# Fitting a helical minibinder to a DUF6415 protein

The target was a DUF6415 family natural product biosynthesis protein from Streptomyces, possibly a single domain of it: MRCSAQKWTGPDTLTEGDYEQIAVLLSGHSRAVASEVRRRAGQLPKGSGPKALADVVLREAEGRLSTPLEGTVRCVRTVARLVRALYERLVAWGPRRARDPG

The starting binder had 64 residues: MDETRERVEELKIFLNEVVKKIYKLLEKKGADKKEKEELIEAVEEIFDAFQEYVEVIEEELKEQ

Backbone model:
Amino acid sequence: MRCSAQKWTGPDTLTEGDYEQIAVLLSGHSRAVASEVRRRAGQLPKGSGPKALADVVLREAEGRLSTPLEGTVRCVRTVARLVRALYERLVAWGPRRARDPG
Amino acid sequence: MDETRERVEELKIFLNEVVKKIYKLLEKKGADKKEKEELIEAVEEIFDAFQEYVEVIEEELKEQ
Repeated sequence: MRCSAQKWTGPDTLTEGDYEQIAVLLSGHSRAVASEVRRRAGQLPKGSGPKALADVVLREAEGRLSTPLEGTVRCVRTVARLVRALYERLVAWGPRRARDPG
Repeated sequence: MDETRERVEELKIFLNEVVKKIYKLLEKKGADKKEKEELIEAVEEIFDAFQEYVEVIEEELKEQ
């Protein structure tokens, strides 16, 4: 049976439009988080490792968000992982990272 | 200080809107079970990541 999977004919199914709405919302949140990453990365020394990593993640985010969003669960998961990656940049710069054993 | 709290609050509000709309769509009974599970996992990943960031901010503010 083909991937032309049967859409439920009623309003109780998730449609491509529903997935697109989710992807749009997630993309918006991703842009907000990326803005915060950009702000904090701007406070880091130019040429430092942490700043270079932030720049890589930001560049990947911009590339991903510049492509048209698909109304699929796969697209939604991809954008969600992007959001997580952006938050991971923010967390890595926190005051607590690891505890050194005494 | 207040700007940091305001920025985090704005992220929270935005995230809450995203999560609310996703969970409302998950109420659709005819939706594919596997796809619903993937959406739930996506929400959990983002929510957990945001909560980790909140903890970072709270620790930073305590050190001020």

The binder's two helices, joined by a short loop, lay across a largely helical site. The first followed the target from Arg39 past His29 to Asp18, the loop sat near target Asp12, and the second ran from target Val73 past Tyr87 to Pro95. All structures and outcomes here were computed, not measured. Each step was built on, and compared with, the best design so far.

## 1. Binder positions 7, 46 and 50

The model indicated that Arg7Ile, Ile46Val and Phe50Asn together weakened the interface. The contacts did not explain why: Ile7 removed a like charge beside target Arg39, Val46 still met target Ala80 and Val83, and Asn50 added a hydrogen bond to target Tyr87.

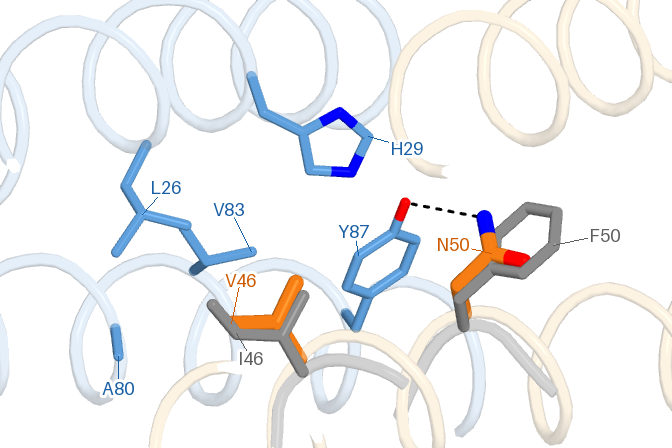
Ile46Val and Phe50Asn near target Ala80, Val83 and Tyr87, with old side chains gray, new ones orange and target residues blue. Dashes in these pictures mark polar contacts in a single prediction; a bond that most other predictions lack is treated as absent in the text.

## 2. Binder positions 11, 21 and 28

With Leu11Gln, Lys21Glu and Lys28Gln present, the binder's hold was predicted to loosen. Gln11 hydrogen-bonded to the target backbone at Ala32 but left His29, while Glu21 stayed against target Leu25. Gln28 disengaged, and binder Lys29 took over its salt bridge to target Asp18. A polar amide may have suited the nonpolar patch at target Ala32 and Val33 poorly.

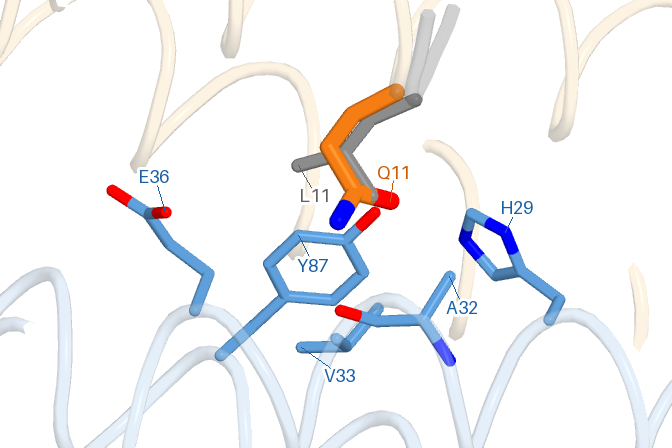
Leu11Gln beside target His29, Ala32 and Val33.

## 3. Binder positions 39, 46 and 60

Leu39Met, Ile46Leu and Glu60Asn were a predicted setback for binding. Met39 lost touch with target Val73, while Leu46 kept its predecessor's partners. Asn60, shorter and uncharged, gave up the salt bridge to target Arg40. No single loss could be blamed.

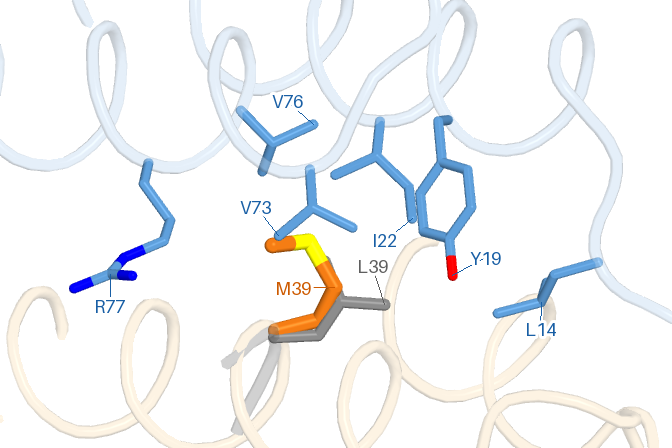
Leu39Met among target Tyr19, Ile22, Val73 and Val76.

## 4. Binder positions 38, 41 and 60

If Glu38Tyr, Glu41Asp and Glu60Gln were made, predicted binding would probably be little changed. Tyr38 still lay against target Val73 and Arg77. The shorter Asp41 lost the salt bridge to that arginine, and Gln60 replaced the one to target Arg40 with a hydrogen bond. Neither charge pair seemed essential. The starting design was retained.

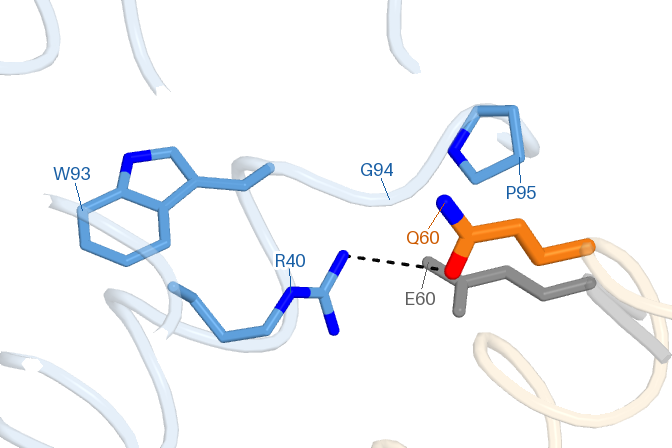
Glu60Gln near target Arg40 and Pro95.

## 5. Binder positions 32, 34 and 50

The model indicated that Asp32Ser, Lys34Arg and Phe50Asn strengthened the interface. Ser32 grazed target Thr13, and Arg34 formed a salt bridge with target Asp12, where lysine had made no steady contact. Asn50 again hydrogen-bonded to target Tyr87, which phenylalanine's side chain cannot do. Since Phe50Asn had also appeared in step 1, its companions evidently mattered. All three substitutions were carried forward into the best design so far.

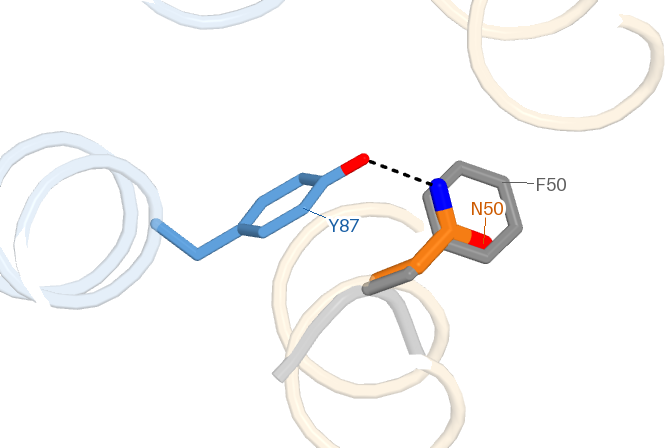
Phe50Asn beside target Tyr87.

## 6. Binder positions 49, 52 and 57

Given Ala49Tyr, Glu52Gln and Ile57Met, the binder's grip was expected to slacken. Tyr49 spread across target Arg84, Tyr87, Glu88 and Val91, hydrogen-bonding to Glu88. Gln52 moved from target Val91 to Arg97, and Met57 settled against target Arg40, which lost its hydrogen bond to binder Tyr53. The bulky ring may have disturbed the fit despite its added contacts.

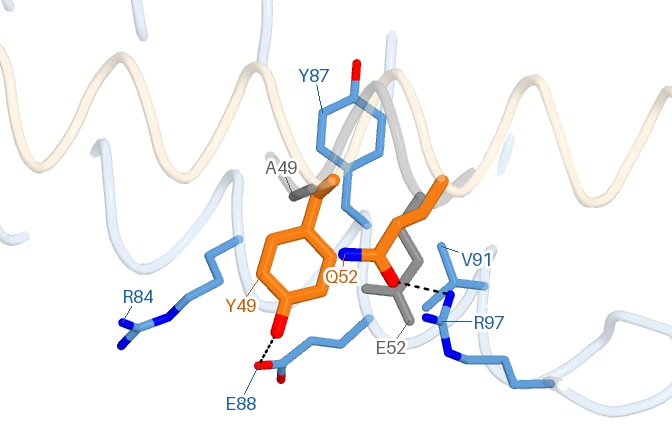
Ala49Tyr and Glu52Gln near target Tyr87, Glu88, Val91 and Arg97.

## 7. Binder positions 39, 56 and 59

Leu39Met, Val56Leu and Glu59Gln were about neutral for predicted binding and were not kept. This time Met39 reached target Val73 as well as Tyr19, Ile22 and Val76, suggesting that this hydrophobic cluster could accommodate methionine. Leu56 extended from target Val91 to Gly94, and Gln59 lost only a glancing contact with target Pro95.

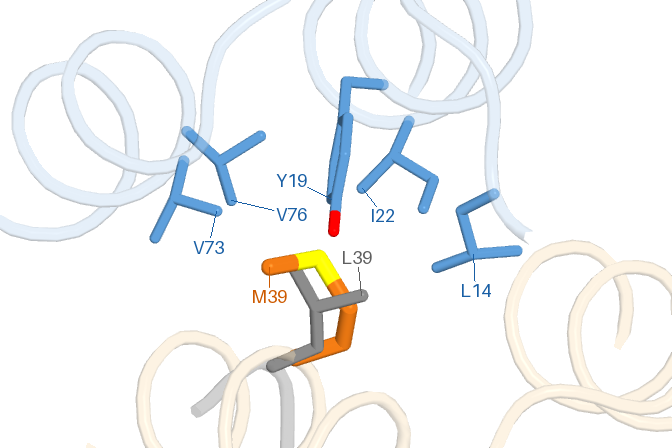
Leu39Met with target Tyr19, Ile22, Val73 and Val76.

## 8. Binder positions 25, 38 and 59

Leu25Ile, Glu38Gln and Glu59Ala would probably leave modelled binding much as it was. Ile25 stayed on target Ile22 while exchanging Asp18 for Gln21. Gln38 gave up a salt bridge to target Arg77, which again appeared tolerant of a lost partner, and Ala59 remained peripheral. None was adopted.

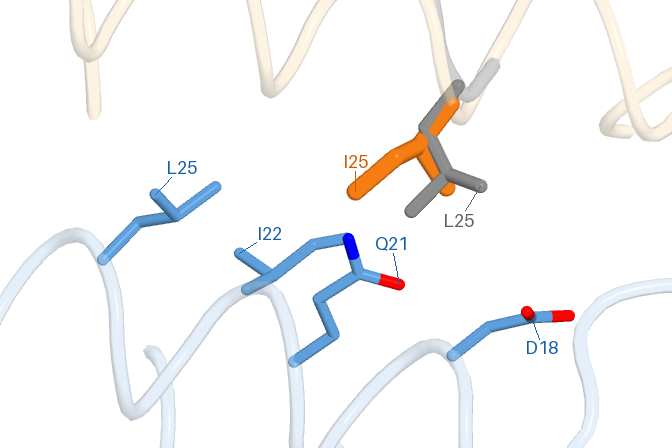
Leu25Ile near target Asp18, Gln21 and Ile22.

## 9. Binder positions 42, 49 and 63

In the model, Ala42Asn, Ala49Val and Glu63Asp left the interface about as strong, and were set aside. Asn42 sat closer against target Ala80, while the shorter Asp63 only skimmed target Pro95. Val49 added target Arg84 to its contact with Tyr87, so there seemed to be room for modest growth here.

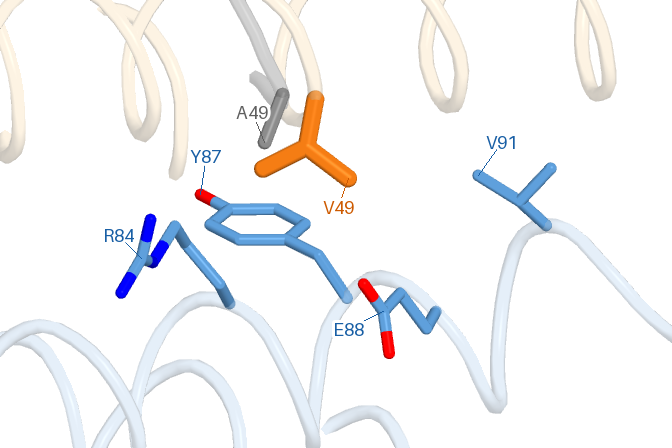
Ala49Val beside target Arg84 and Tyr87.

## 10. Binder positions 14, 38 and 39

Once Phe14Gly, Glu38Val and Leu39Asp were present, the predicted hold loosened. Gly14 lacked the ring that had covered target Gly28, His29 and Ala32, and glycine also tends to destabilize helices. Val38 touched target Arg77 without a salt bridge. Asp39 scarcely reached the cluster of target Tyr19, Ile22 and Val76, where a charge was probably costly.

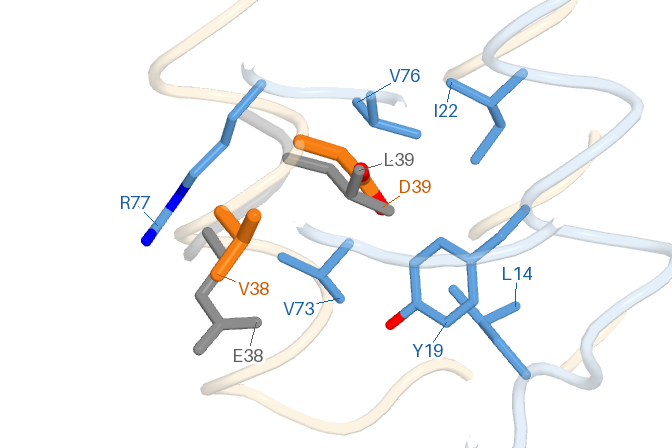
Leu39Asp and Glu38Val near target Tyr19, Ile22, Val73, Val76 and Arg77.

## 11. Binder positions 14, 46 and 56

Introduced together, Phe14His, Ile46Ala and Val56Arg were computed to be roughly neutral for binding. His14 covered less surface but hydrogen-bonded to target His29. Ala46 lost target Ala80, and Arg56 only brushed target Val91. Gains and losses may have cancelled, and the best design so far stood.

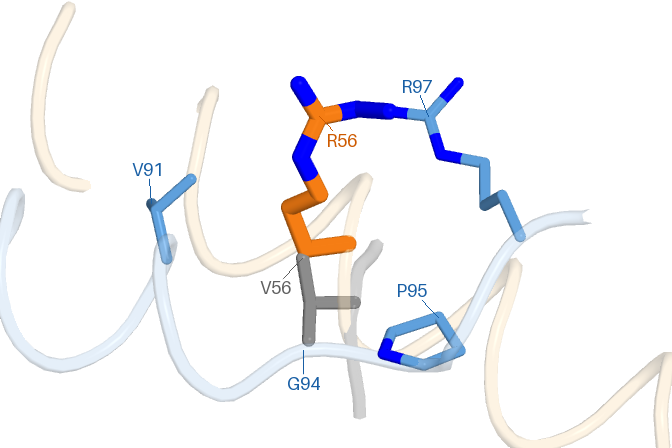
Val56Arg near target Val91 and Pro95.

## 12. Binder positions 15, 31 and 34

If Leu15Tyr, Ala31Val and Arg34Asn were made, modelled binding would probably be compromised. Tyr15 largely lost leucine's contact with target His29, and Asn34 lost the salt bridge to target Asp12. Either could have contributed. Val31 remained against target Leu14, although binder Leu26 no longer did.

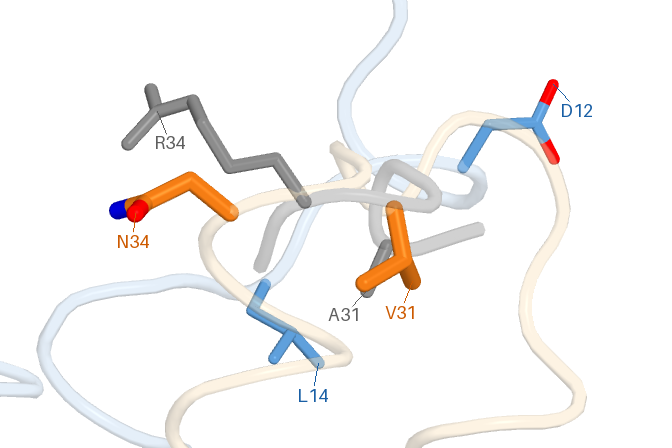
Ala31Val and Arg34Asn near target Asp12 and Leu14, with the old binder laid onto the new pose.

## 13. Binder positions 4, 14 and 46

According to the model, Thr4Asn, Phe14His and Ile46Val strengthened the interface. Asn4 hydrogen-bonded to target Arg39, where threonine had had no steady partner, and binder Glu3 gained a salt bridge there. His14 bonded to target His29 as in step 11, but Val46, unlike alanine, retained target Ala80 alongside Val83. Added polar bonds with preserved packing plausibly explained the gain. This became the best design so far.

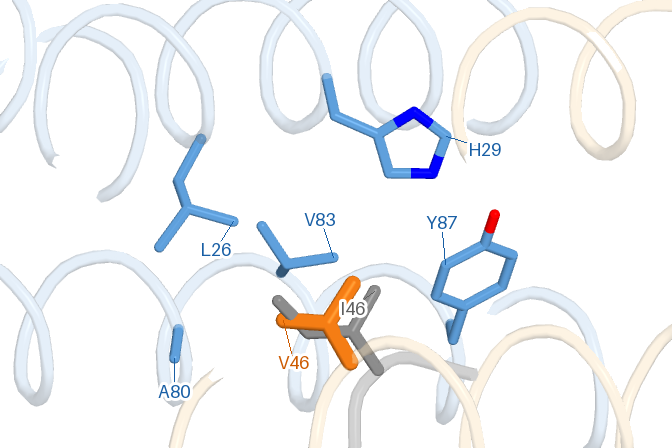
Ile46Val beside target Ala80 and Val83.

## 14. Binder positions 26, 35 and 52

With Leu26Ala, Glu35Gln and Glu52Arg, the binder's grip was predicted to hold about steady. Ala26 and Arg52 drew back from target Leu14 and Val91, respectively. Gln35 traded hydrogen bonds with target Thr13 and Leu14 for one with Tyr19, and removed a like charge near target Asp12, perhaps offsetting the losses. These substitutions were not kept.

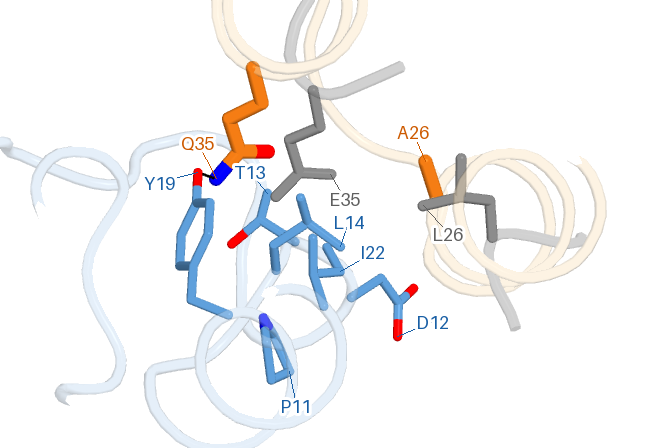
Glu35Gln and Leu26Ala near target Asp12, Thr13, Leu14 and Tyr19.

## 15. Binder positions 15, 48 and 50

Leu15Ser, Asp48Tyr and Asn50Phe were a large setback for predicted binding. Ser15 hardly reached target His29, and Phe50 gave up the hydrogen bond to target Tyr87. Position 48 had no steady target contact before or after, so the other two substitutions were the likelier causes.

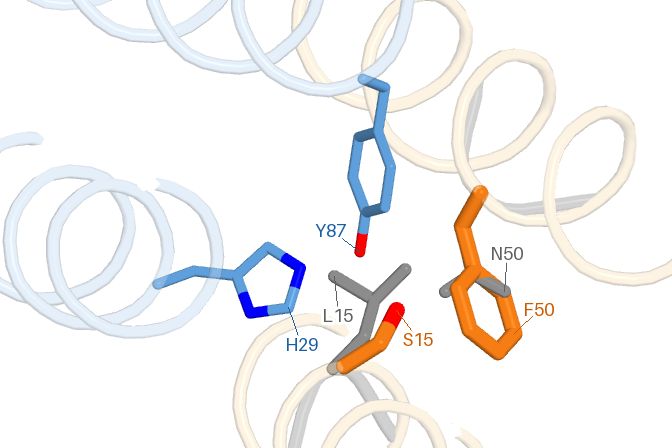
Asn50Phe and Leu15Ser with target His29 and Tyr87.

## 16. Binder positions 7, 42 and 63

Arg7Glu, Ala42Gln and Glu63Asp would probably leave computed binding largely untouched. Position 7 lay against target Glu36 and Arg39, so reversing its charge apparently exchanged one repulsion for another. Gln42 added target Ala80, and Asp63 lost a faint contact with target Arg99. Nothing was carried forward.

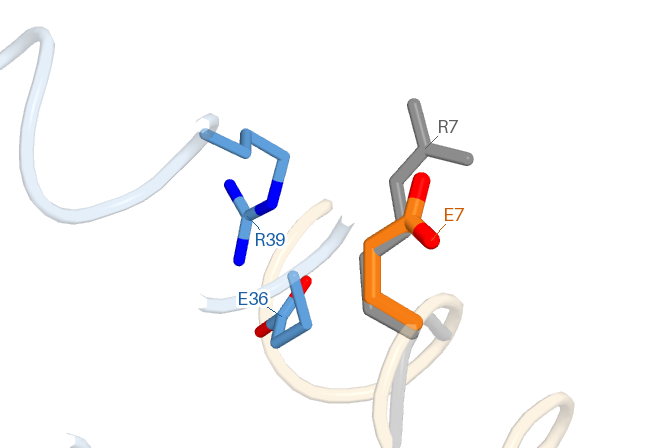
Arg7Glu beside target Glu36 and Arg39.

## 17. Binder positions 4, 7 and 48

The model showed Asn4Tyr, Arg7Trp and Asp48Gln weakening the interface. Trp7 still met target Glu36 and Arg39, and Gln48 stayed clear of the target. Tyr4 shifted to target Arg40 and Gln43. Target Arg39 lost its hydrogen bond from position 4 and its salt bridge with binder Glu3, suggesting that the aromatic rings disrupted this polar network.

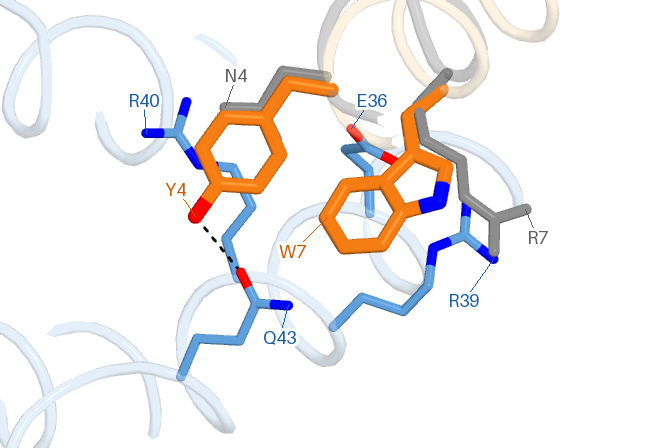
Arg7Trp and Asn4Tyr near target Glu36, Arg39, Arg40 and Gln43.

## 18. Binder positions 3, 41 and 50

With Glu3Leu, Glu41Asp and Asn50His in place, the predicted hold stayed about the same. Leu3 and Asp41 gave up salt bridges to target Arg39 and Arg77, respectively, apparently at little cost. His50 preserved the hydrogen bond to target Tyr87. The best design so far was unchanged.

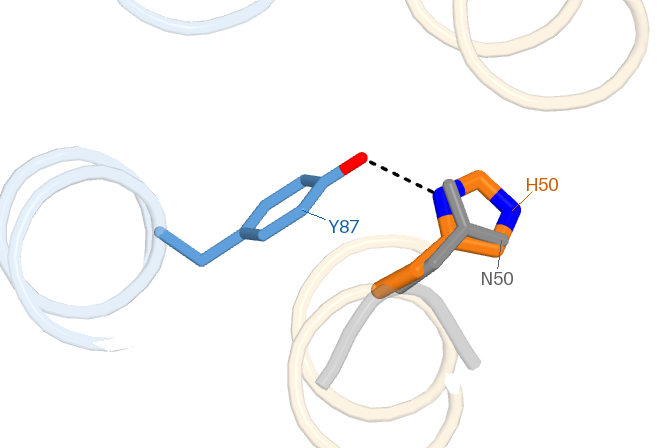
Asn50His beside target Tyr87.

## What the target wants from a binder

The best design overall came from step 13: MDENRERVEELKIHLNEVVKKIYKLLEKKGASKREKEELIEAVEEVFDANQEYVEVIEEELKEQ

It carried Thr4Asn, Phe14His, Asp32Ser, Lys34Arg, Ile46Val and Phe50Asn. Its interface was confidently modelled, and its predicted binding was far better than the starting design's.

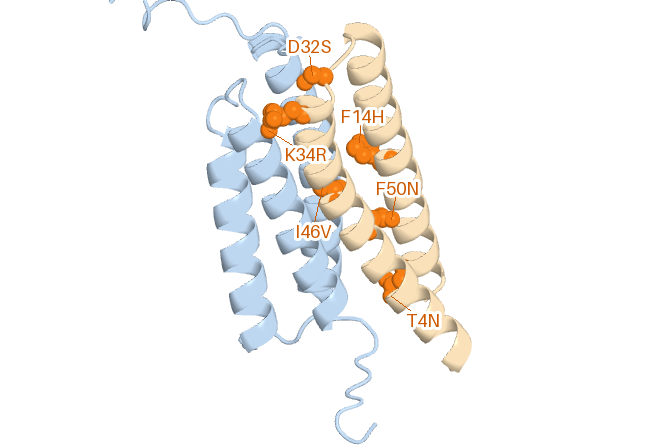
The final complex, with the target pale blue, the binder pale orange and side chains that differ from the start as orange spheres.

Because substitutions came in groups, preferences at single positions remained inferences. The predictions favored a nonpolar core: binder Leu11 against target Ala32 and Val33, Leu15 against His29, Leu39 or methionine in the Tyr19 cluster, and Val46 against Ala80 and Val83. Binder Val18, Ile22 and Tyr53, never varied, also lined the interface.

Around that core, the predictions favored compact hydrogen-bonding side chains: binder Asn4 for target Arg39, His14 for His29, and Asn50 or histidine for Tyr87. Binder Arg34 accompanied a gain, although its salt bridge was absent from the final model. Individual salt bridges to target Arg77 seemed dispensable.

The predictions argued against polar or charged side chains at binder positions 11 and 39, serine or tyrosine at 15, and large aromatic rings at 4, 7 and 49.